Student: The target is a bacterial serine acetyltransferase, an enzyme of cysteine biosynthesis, and this sequence may be just one domain of it: MYILRFFYRESSYLFLDSSCSIGKGLFIQQGFSTIVMADLGDNCWINQQVTIGYKDKSGRPKIGNNVRITAGAKVLGNITIGDNVTVGANSVVVKDVPPNCVVVGIPARIIKRDGVTVDEKL

The starting binder is a nanobody: QVQLQESGGGLVQAGGSLTLSCAVSGLTDDILLIGWFRQAPGKEREFVAAIIWIVGSTYYTDSVKGRFTISRDNAKNTVFLQMNSLKPEDTAVYYCAAVDLSNDFRLRRADDYAYWGQGTQVTVSS

Predicted starting complex, target first:
Amino acid sequence: MYILRFFYRESSYLFLDSSCSIGKGLFIQQGFSTIVMADLGDNCWINQQVTIGYKDKSGRPKIGNNVRITAGAKVLGNITIGDNVTVGANSVVVKDVPPNCVVVGIPARIIKRDGVTVDEKL
Amino acid sequence: QVQLQESGGGLVQAGGSLTLSCAVSGLTDDILLIGWFRQAPGKEREFVAAIIWIVGSTYYTDSVKGRFTISRDNAKNTVFLQMNSLKPEDTAVYYCAAVDLSNDFRLRRADDYAYWGQGTQVTVSS
Repeated sequence: MYILRFFYRESSYLFLDSSCSIGKGLFIQQGFSTIVMADLGDNCWINQQVTIGYKDKSGRPKIGNNVRITAGAKVLGNITIGDNVTVGANSVVVKDVPPNCVVVGIPARIIKRDGVTVDEKL
Repeated sequence: QVQLQESGGGLVQAGGSLTLSCAVSGLTDDILLIGWFRQAPGKEREFVAAIIWIVGSTYYTDSVKGRFTISRDNAKNTVFLQMNSLKPEDTAVYYCAAVDLSNDFRLRRADDYAYWGQGTQVTVSS
């Protein structure tokens, strides 16, 4: 573990804006290189290399409950992410996401809605 | 209006290195994906690499992974393509291109990109 901790220190930082409203049960797995500038609901899960924040001066994201934002994802702008959404790894979300969706890609598209496989633009 | 201007092309021997620059002007608060495409003689433009200006996320086509690095310098409003371990197959005209992230586009589809530079020739000799 000693060698692993040395490498982790060079890239290991997490920024949570103190002005954010964050619900209960936030889980941050390997929270290095991660920036959170958003209001979050309950039971959210955030992986490493995630950026959630402003894209311009119009505002920052509002994140619902039970949202999972996976490694490398970017969620940007004055947008709403509905409850039970999963943002796929390395995806870029700049538009509102309805509840109960899985979104992936650049720009992100809905690939699952209410458990059903789809291919819909946001 | 966004305008793109490439520079840095030239002749280089196989195994060599070259750095391309794309000067970006007219940039506003919009989120842009800025990328490189290349076109070999008699072929369609193909995606090489892209970077998201505001967050620095990078994307590469498989044939250049590990050899090419895309980066940005916000102070100079410039995107760079560092090309290492060049092969004759990399010979092409390289174009800088851009698209707004809020548009519907596909990363690898040249027709979906709204802004283009003039191109810069890269020639890799055996």

What is the site like?

Tutor: It is mostly strands and loops, mixing hydrophobic and positively charged side chains. Every structure and outcome here is a computer prediction, with nothing measured experimentally. Numbering runs sequentially along each chain, without an antibody scheme. Each mutant is compared with the parent sequence, meaning the best design so far.

Student: What does Asp29→Ser/Arg108→Tyr do to the binder?

Tutor: Predicted affinity is lower. In the parent sequence, CDR1's Asp29 forms a salt bridge with target Lys57, while CDR3's Arg108 has no steady contact. Serine cannot keep that charge pairing, but the mutant has no reliable pose, and either edit could be responsible.

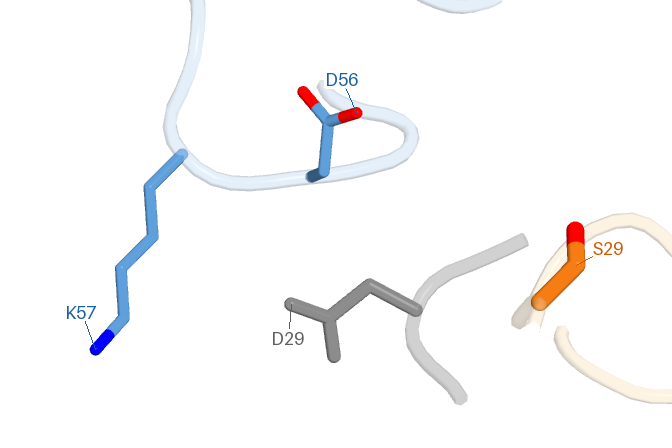
Asp29→Ser near target Asp56 and Lys57, with the old side chain gray, the new one orange and target residues blue. These views use one predicted model apiece and draw its polar contacts as dashes; a bond that most other predictions lack is treated as absent in the text.

Student: And Val55→Thr/Phe105→Arg?

Tutor: This mutant is expected to be a weaker binder. Val55 in CDR2 rests against target Lys74 and Leu76, and Phe105 in CDR3 against target Ile106 and Pro107. Both edits put polar groups into nonpolar contacts, which may explain why the mutant cannot be placed with confidence.

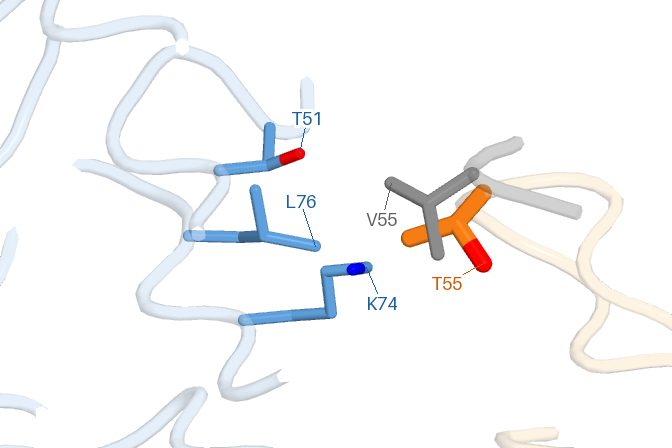
Val55→Thr with target Thr51, Lys74 and Leu76.

Student: What about Ile52→Tyr?

Tutor: It is inferior by the score. Ile52 in CDR2 lies against target Val92, a snug aliphatic pairing. Tyrosine's ring may be too bulky there, though the mutant's pose is too uncertain to show it.

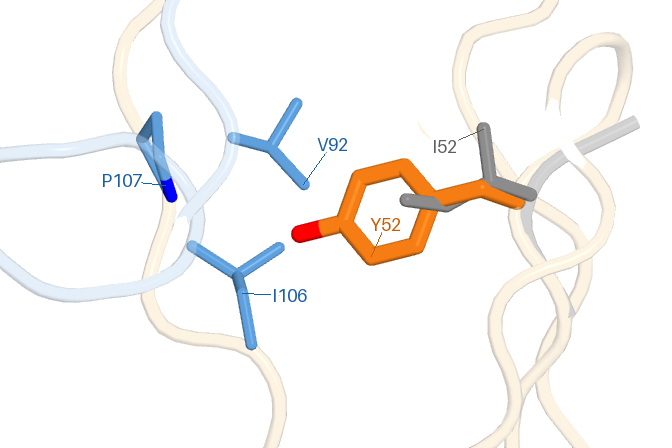
Ile52→Tyr laid onto the earlier design's pose, near target Val92, Ile106 and Pro107.

Student: How does Tyr59→Leu fare?

Tutor: Its predicted affinity is lower. Tyr59 in CDR2 leans on target Ile106, and with leucine no dependable pose emerges. Leucine is hydrophobic too, so shape may matter here.

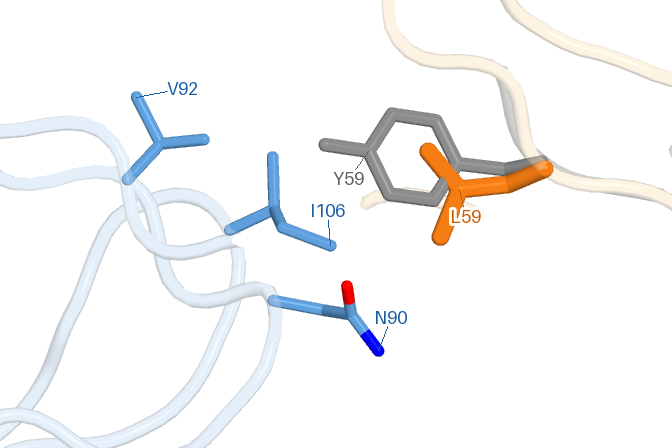
Tyr59→Leu overlaid on the earlier design's pose, with target Asn90, Val92 and Ile106.

Student: And Tyr59→Ile/Asp104→Ser?

Tutor: By the score, it is inferior. The pair replaces the ring against target Ile106 and removes the CDR3 carboxylate that bridges to target Arg109. The resulting pose is unreliable, and the two effects cannot be separated.

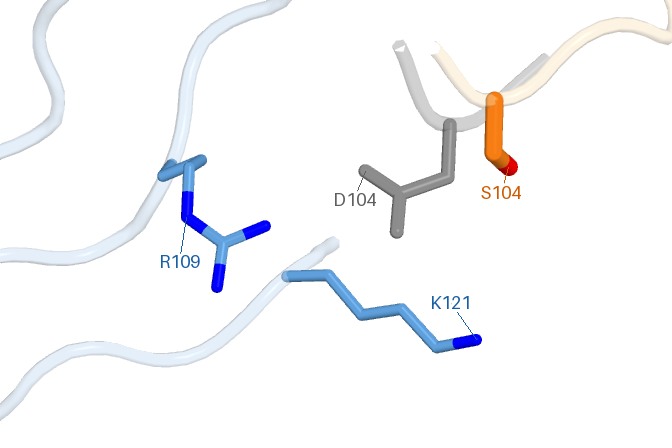
Asp104→Ser placed on the earlier design's pose, beside target Arg109 and Lys121.

Student: What happens with Phe105→Asn?

Tutor: A weaker binder is expected, with no clear placement on the target. Phenylalanine offers a broad nonpolar face to target Ile106 and Pro107, which a small polar amide probably cannot replace. That also fits the earlier result with arginine here.

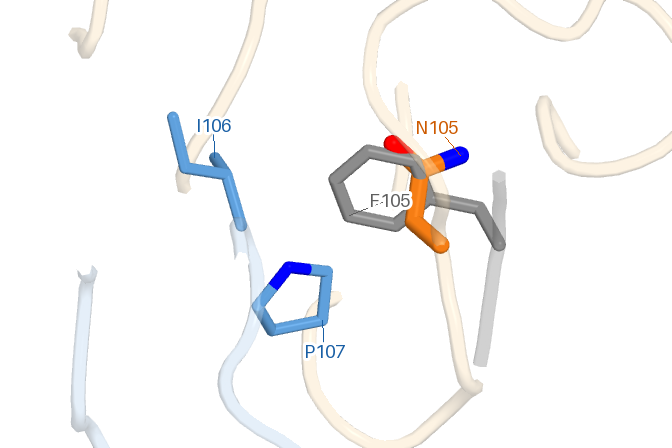
Phe105→Asn with target Ile106 and Pro107.

Student: What about Asp104→Pro?

Tutor: Predicted affinity is lower, and the pose is uncertain. Proline cannot form the salt bridge to target Arg109, and it also restricts the CDR3 backbone. Both replacements of Asp104 remove its charge, which suggests that the acid is useful. The starting design remains the parent sequence.

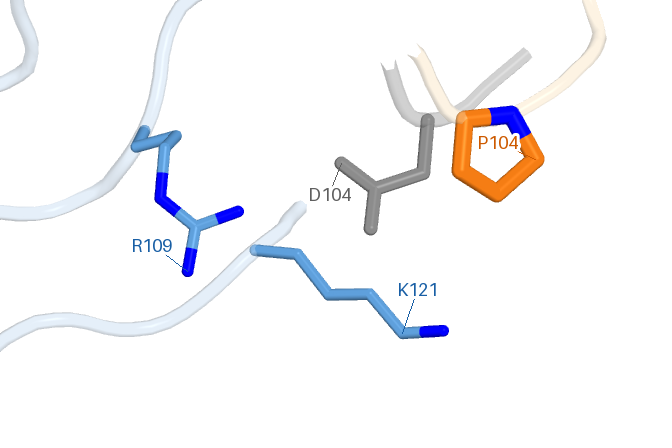
Asp104→Pro set onto the earlier design's pose, near target Arg109 and Lys121.

Student: How about Asp30→Trp?

Tutor: This one is expected to be a stronger binder, and it becomes the parent sequence. Asp30 in CDR1 has no steady contact, and tryptophan only grazes target Lys55. Meanwhile the binder's Asp29 loses its salt bridge to target Lys57, so the contacts do not readily explain the gain.

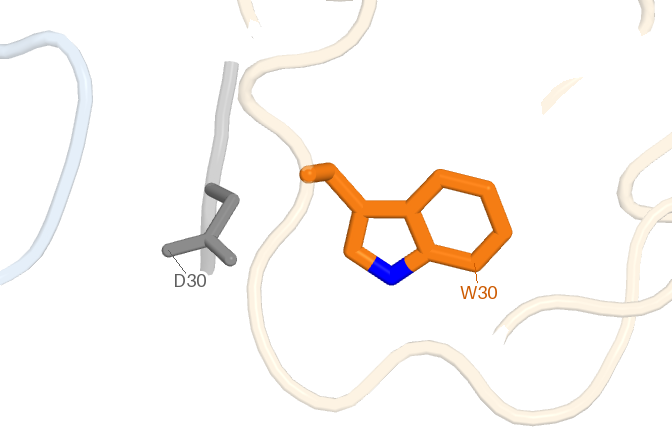
Asp30→Trp with the old binder laid onto the new pose and no target residue close enough to draw.

Student: What does Asp29→Ser/Ser102→Asp do?

Tutor: Predicted affinity is higher, and both edits are carried forward. Ser102 in CDR3 makes a backbone hydrogen bond to target Lys95. Aspartate keeps it and adds a salt bridge to target Lys55, while the binder's Trp30 now settles against target Lys55 and Asp56. Position 29 has no steady contact before or after, so this time serine has no salt bridge to break. The new charge pair is a plausible cause, but neither edit is tested alone.

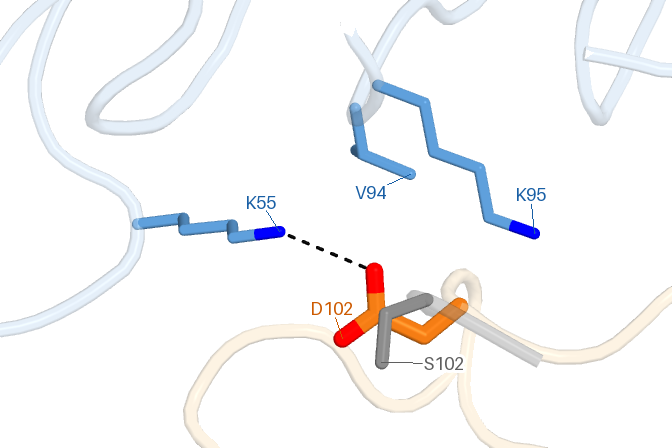
Ser102→Asp with target Lys55, Val94 and Lys95.

Student: And Ala114→Glu?

Tutor: Predicted affinity is about the same, so the parent sequence stays. Neither side chain at this CDR3 position makes steady contact, and the binder's Val55 loses its packing on target Thr51. Extra negative charge seems to offer little without a partner.

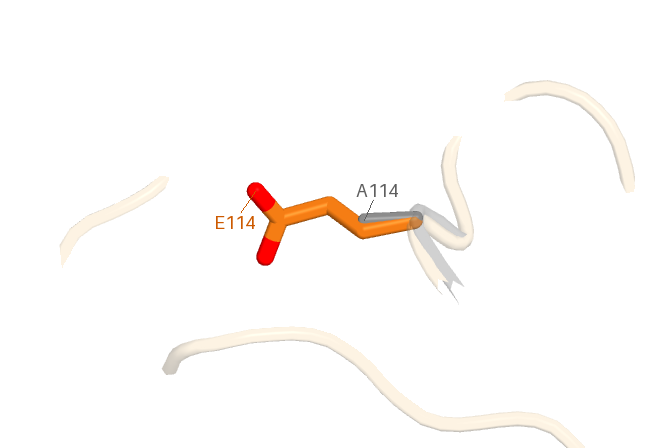
Ala114→Glu with the old binder overlaid on the new pose and no target residue near enough to show.

Student: What comes of Leu101→Trp/Arg106→Glu?

Tutor: It is expected to be a much weaker binder, with no trustworthy pose. In CDR3, Leu101 sits against target Val94, where tryptophan may not fit. The binder's Arg106 lies close to the like charge of target Arg109, so glutamate looks attractive, but the two arginines also pack together. Either edit could do the damage.

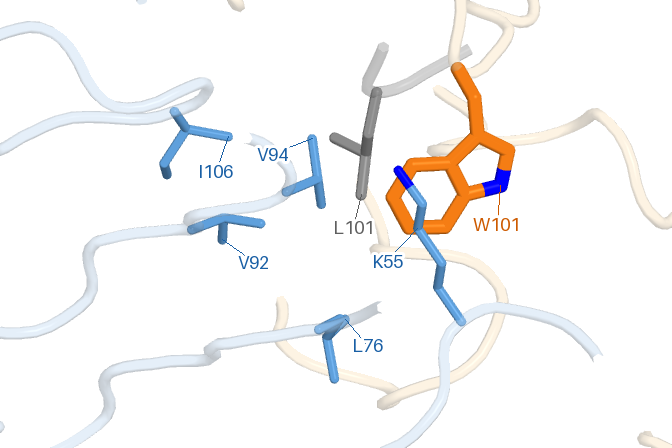
Leu101→Trp laid onto the earlier design's pose, among target Lys55, Leu76, Val92, Val94 and Ile106.

Student: What about Ser57→Glu?

Tutor: Predicted affinity is far lower. Ser57 in CDR2 only brushes target Lys74, whereas glutamate packs against it and forms a salt bridge. Elsewhere, the binder's Arg106 loses contact with target Arg109. The longer side chain may shift the binder at a cost that the new bridge does not repay.

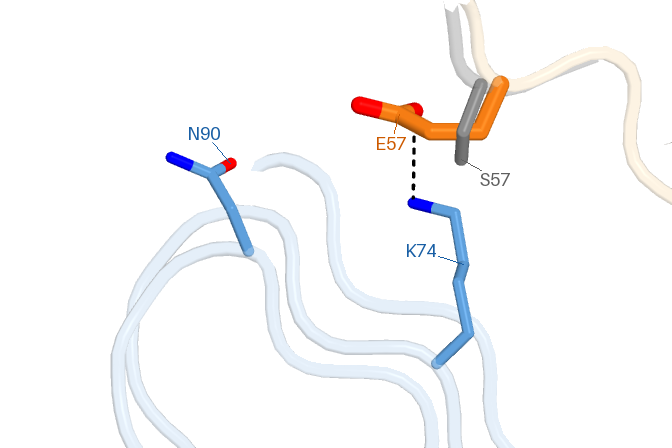
Ser57→Glu with target Lys74 and Asn90.

Student: And Ser57→His?

Tutor: It is inferior by the score. Histidine presses against target Lys74 and Asn90. The binder's Trp30 also gains contact with target Ile3, and its Trp53 hydrogen-bonds to the backbone of target Leu4. These added contacts do not explain the decline, but both replacements are larger than serine, suggesting that this position suits a small residue.

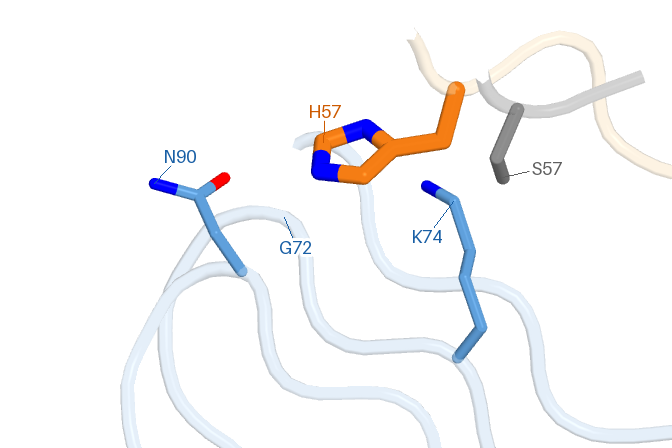
Ser57→His with target Gly72, Lys74 and Asn90.

Student: How does Ile31→Tyr/Arg106→Glu fare?

Tutor: A much weaker binder is expected, and its placement is unresolved. Ile31 in CDR1 lies against target Lys55, where tyrosine might crowd the interface, and glutamate again replaces the arginine packed on target Arg109. Arg106→Glu is thus common to two large drops, but each also introduces a bulky ring, so its role remains unproven.

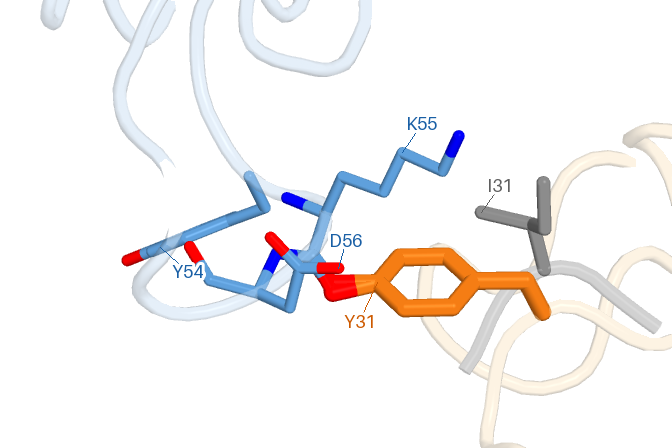
Ile31→Tyr with target Tyr54, Lys55 and Asp56.

Student: What does Tyr59→Val do?

Tutor: Predicted affinity is higher, and the edit is kept. Valine still packs on target Ile106, although the binder's Phe105 loses that contact and its Val55 loses target Thr51. The contacts give no clear reason for the gain. A ring is evidently not required, and compact valine may fit better. However, leucine and isoleucine appear only in the starting background, the latter with another edit, so context may matter as much as shape.

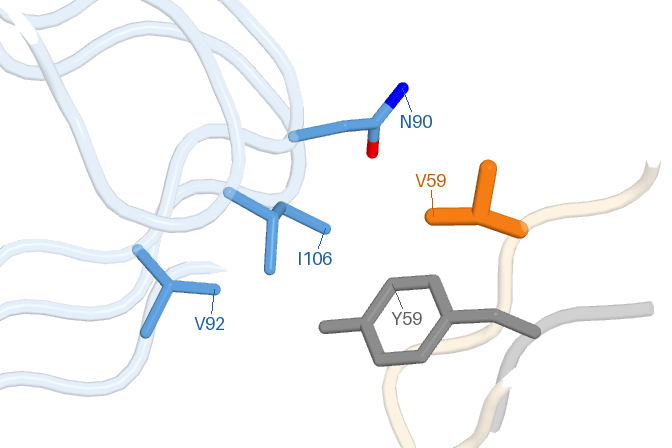
Tyr59→Val with target Asn90, Val92 and Ile106.

Student: Which design is best overall?

Tutor: The one carrying Asp29→Ser/Asp30→Trp/Tyr59→Val/Ser102→Asp. Its predicted affinity is far higher than the starting design's, though its modelled interface is only moderately confident.

Its sequence is: QVQLQESGGGLVQAGGSLTLSCAVSGLTSWILLIGWFRQAPGKEREFVAAIIWIVGSTVYTDSVKGRFTISRDNAKNTVFLQMNSLKPEDTAVYYCAAVDLDNDFRLRRADDYAYWGQGTQVTVSS

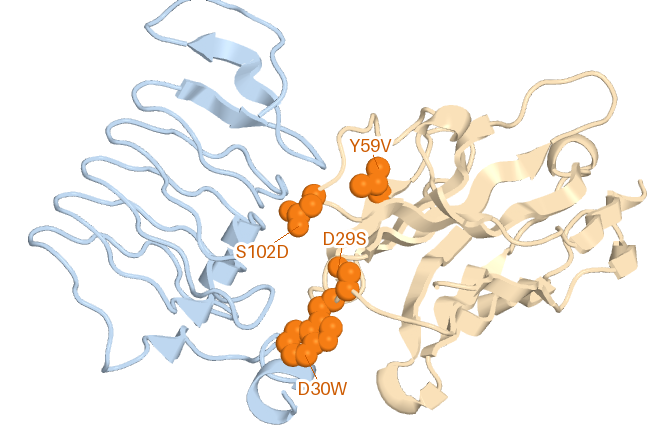
The whole final complex, with the target pale blue, the binder pale orange and side chains that differ from the start as orange spheres.

Student: So what does this target want from a binder?

Tutor: The predictions favor nonpolar packing combined with well-placed acids. In CDR1, Trp30 covers target Leu4 and Lys55, and Ile31 also meets that lysine. CDR2 supplies compact aliphatic side chains: Ile52 on target Val92, Ile54 on Tyr8, Val55 on Tyr8, Lys74 and Leu76, and Val59 on Ile106. In CDR3, Leu101 meets target Val94 and Phe105 covers Pro107.

For charge, the binder's Asp102 pairs with target Lys55 and keeps the backbone hydrogen bond to Lys95, while Asp104 now pairs with target Lys121. The binder's Arg106 packs on target Arg109 and forms a salt bridge with Asp119, so the nearby like charge is not reason enough to replace it.

The predictions disfavor tyrosine at binder position 52, larger residues at 57, polar residues at 105 and loss of the acid at 104. More tentatively, since these come only from paired edits, they disfavor bulky rings at 31 and 101, a polar residue at 55 and glutamate at 106. An added acid appears worthwhile only where it reaches a partner without disturbing the surrounding fit.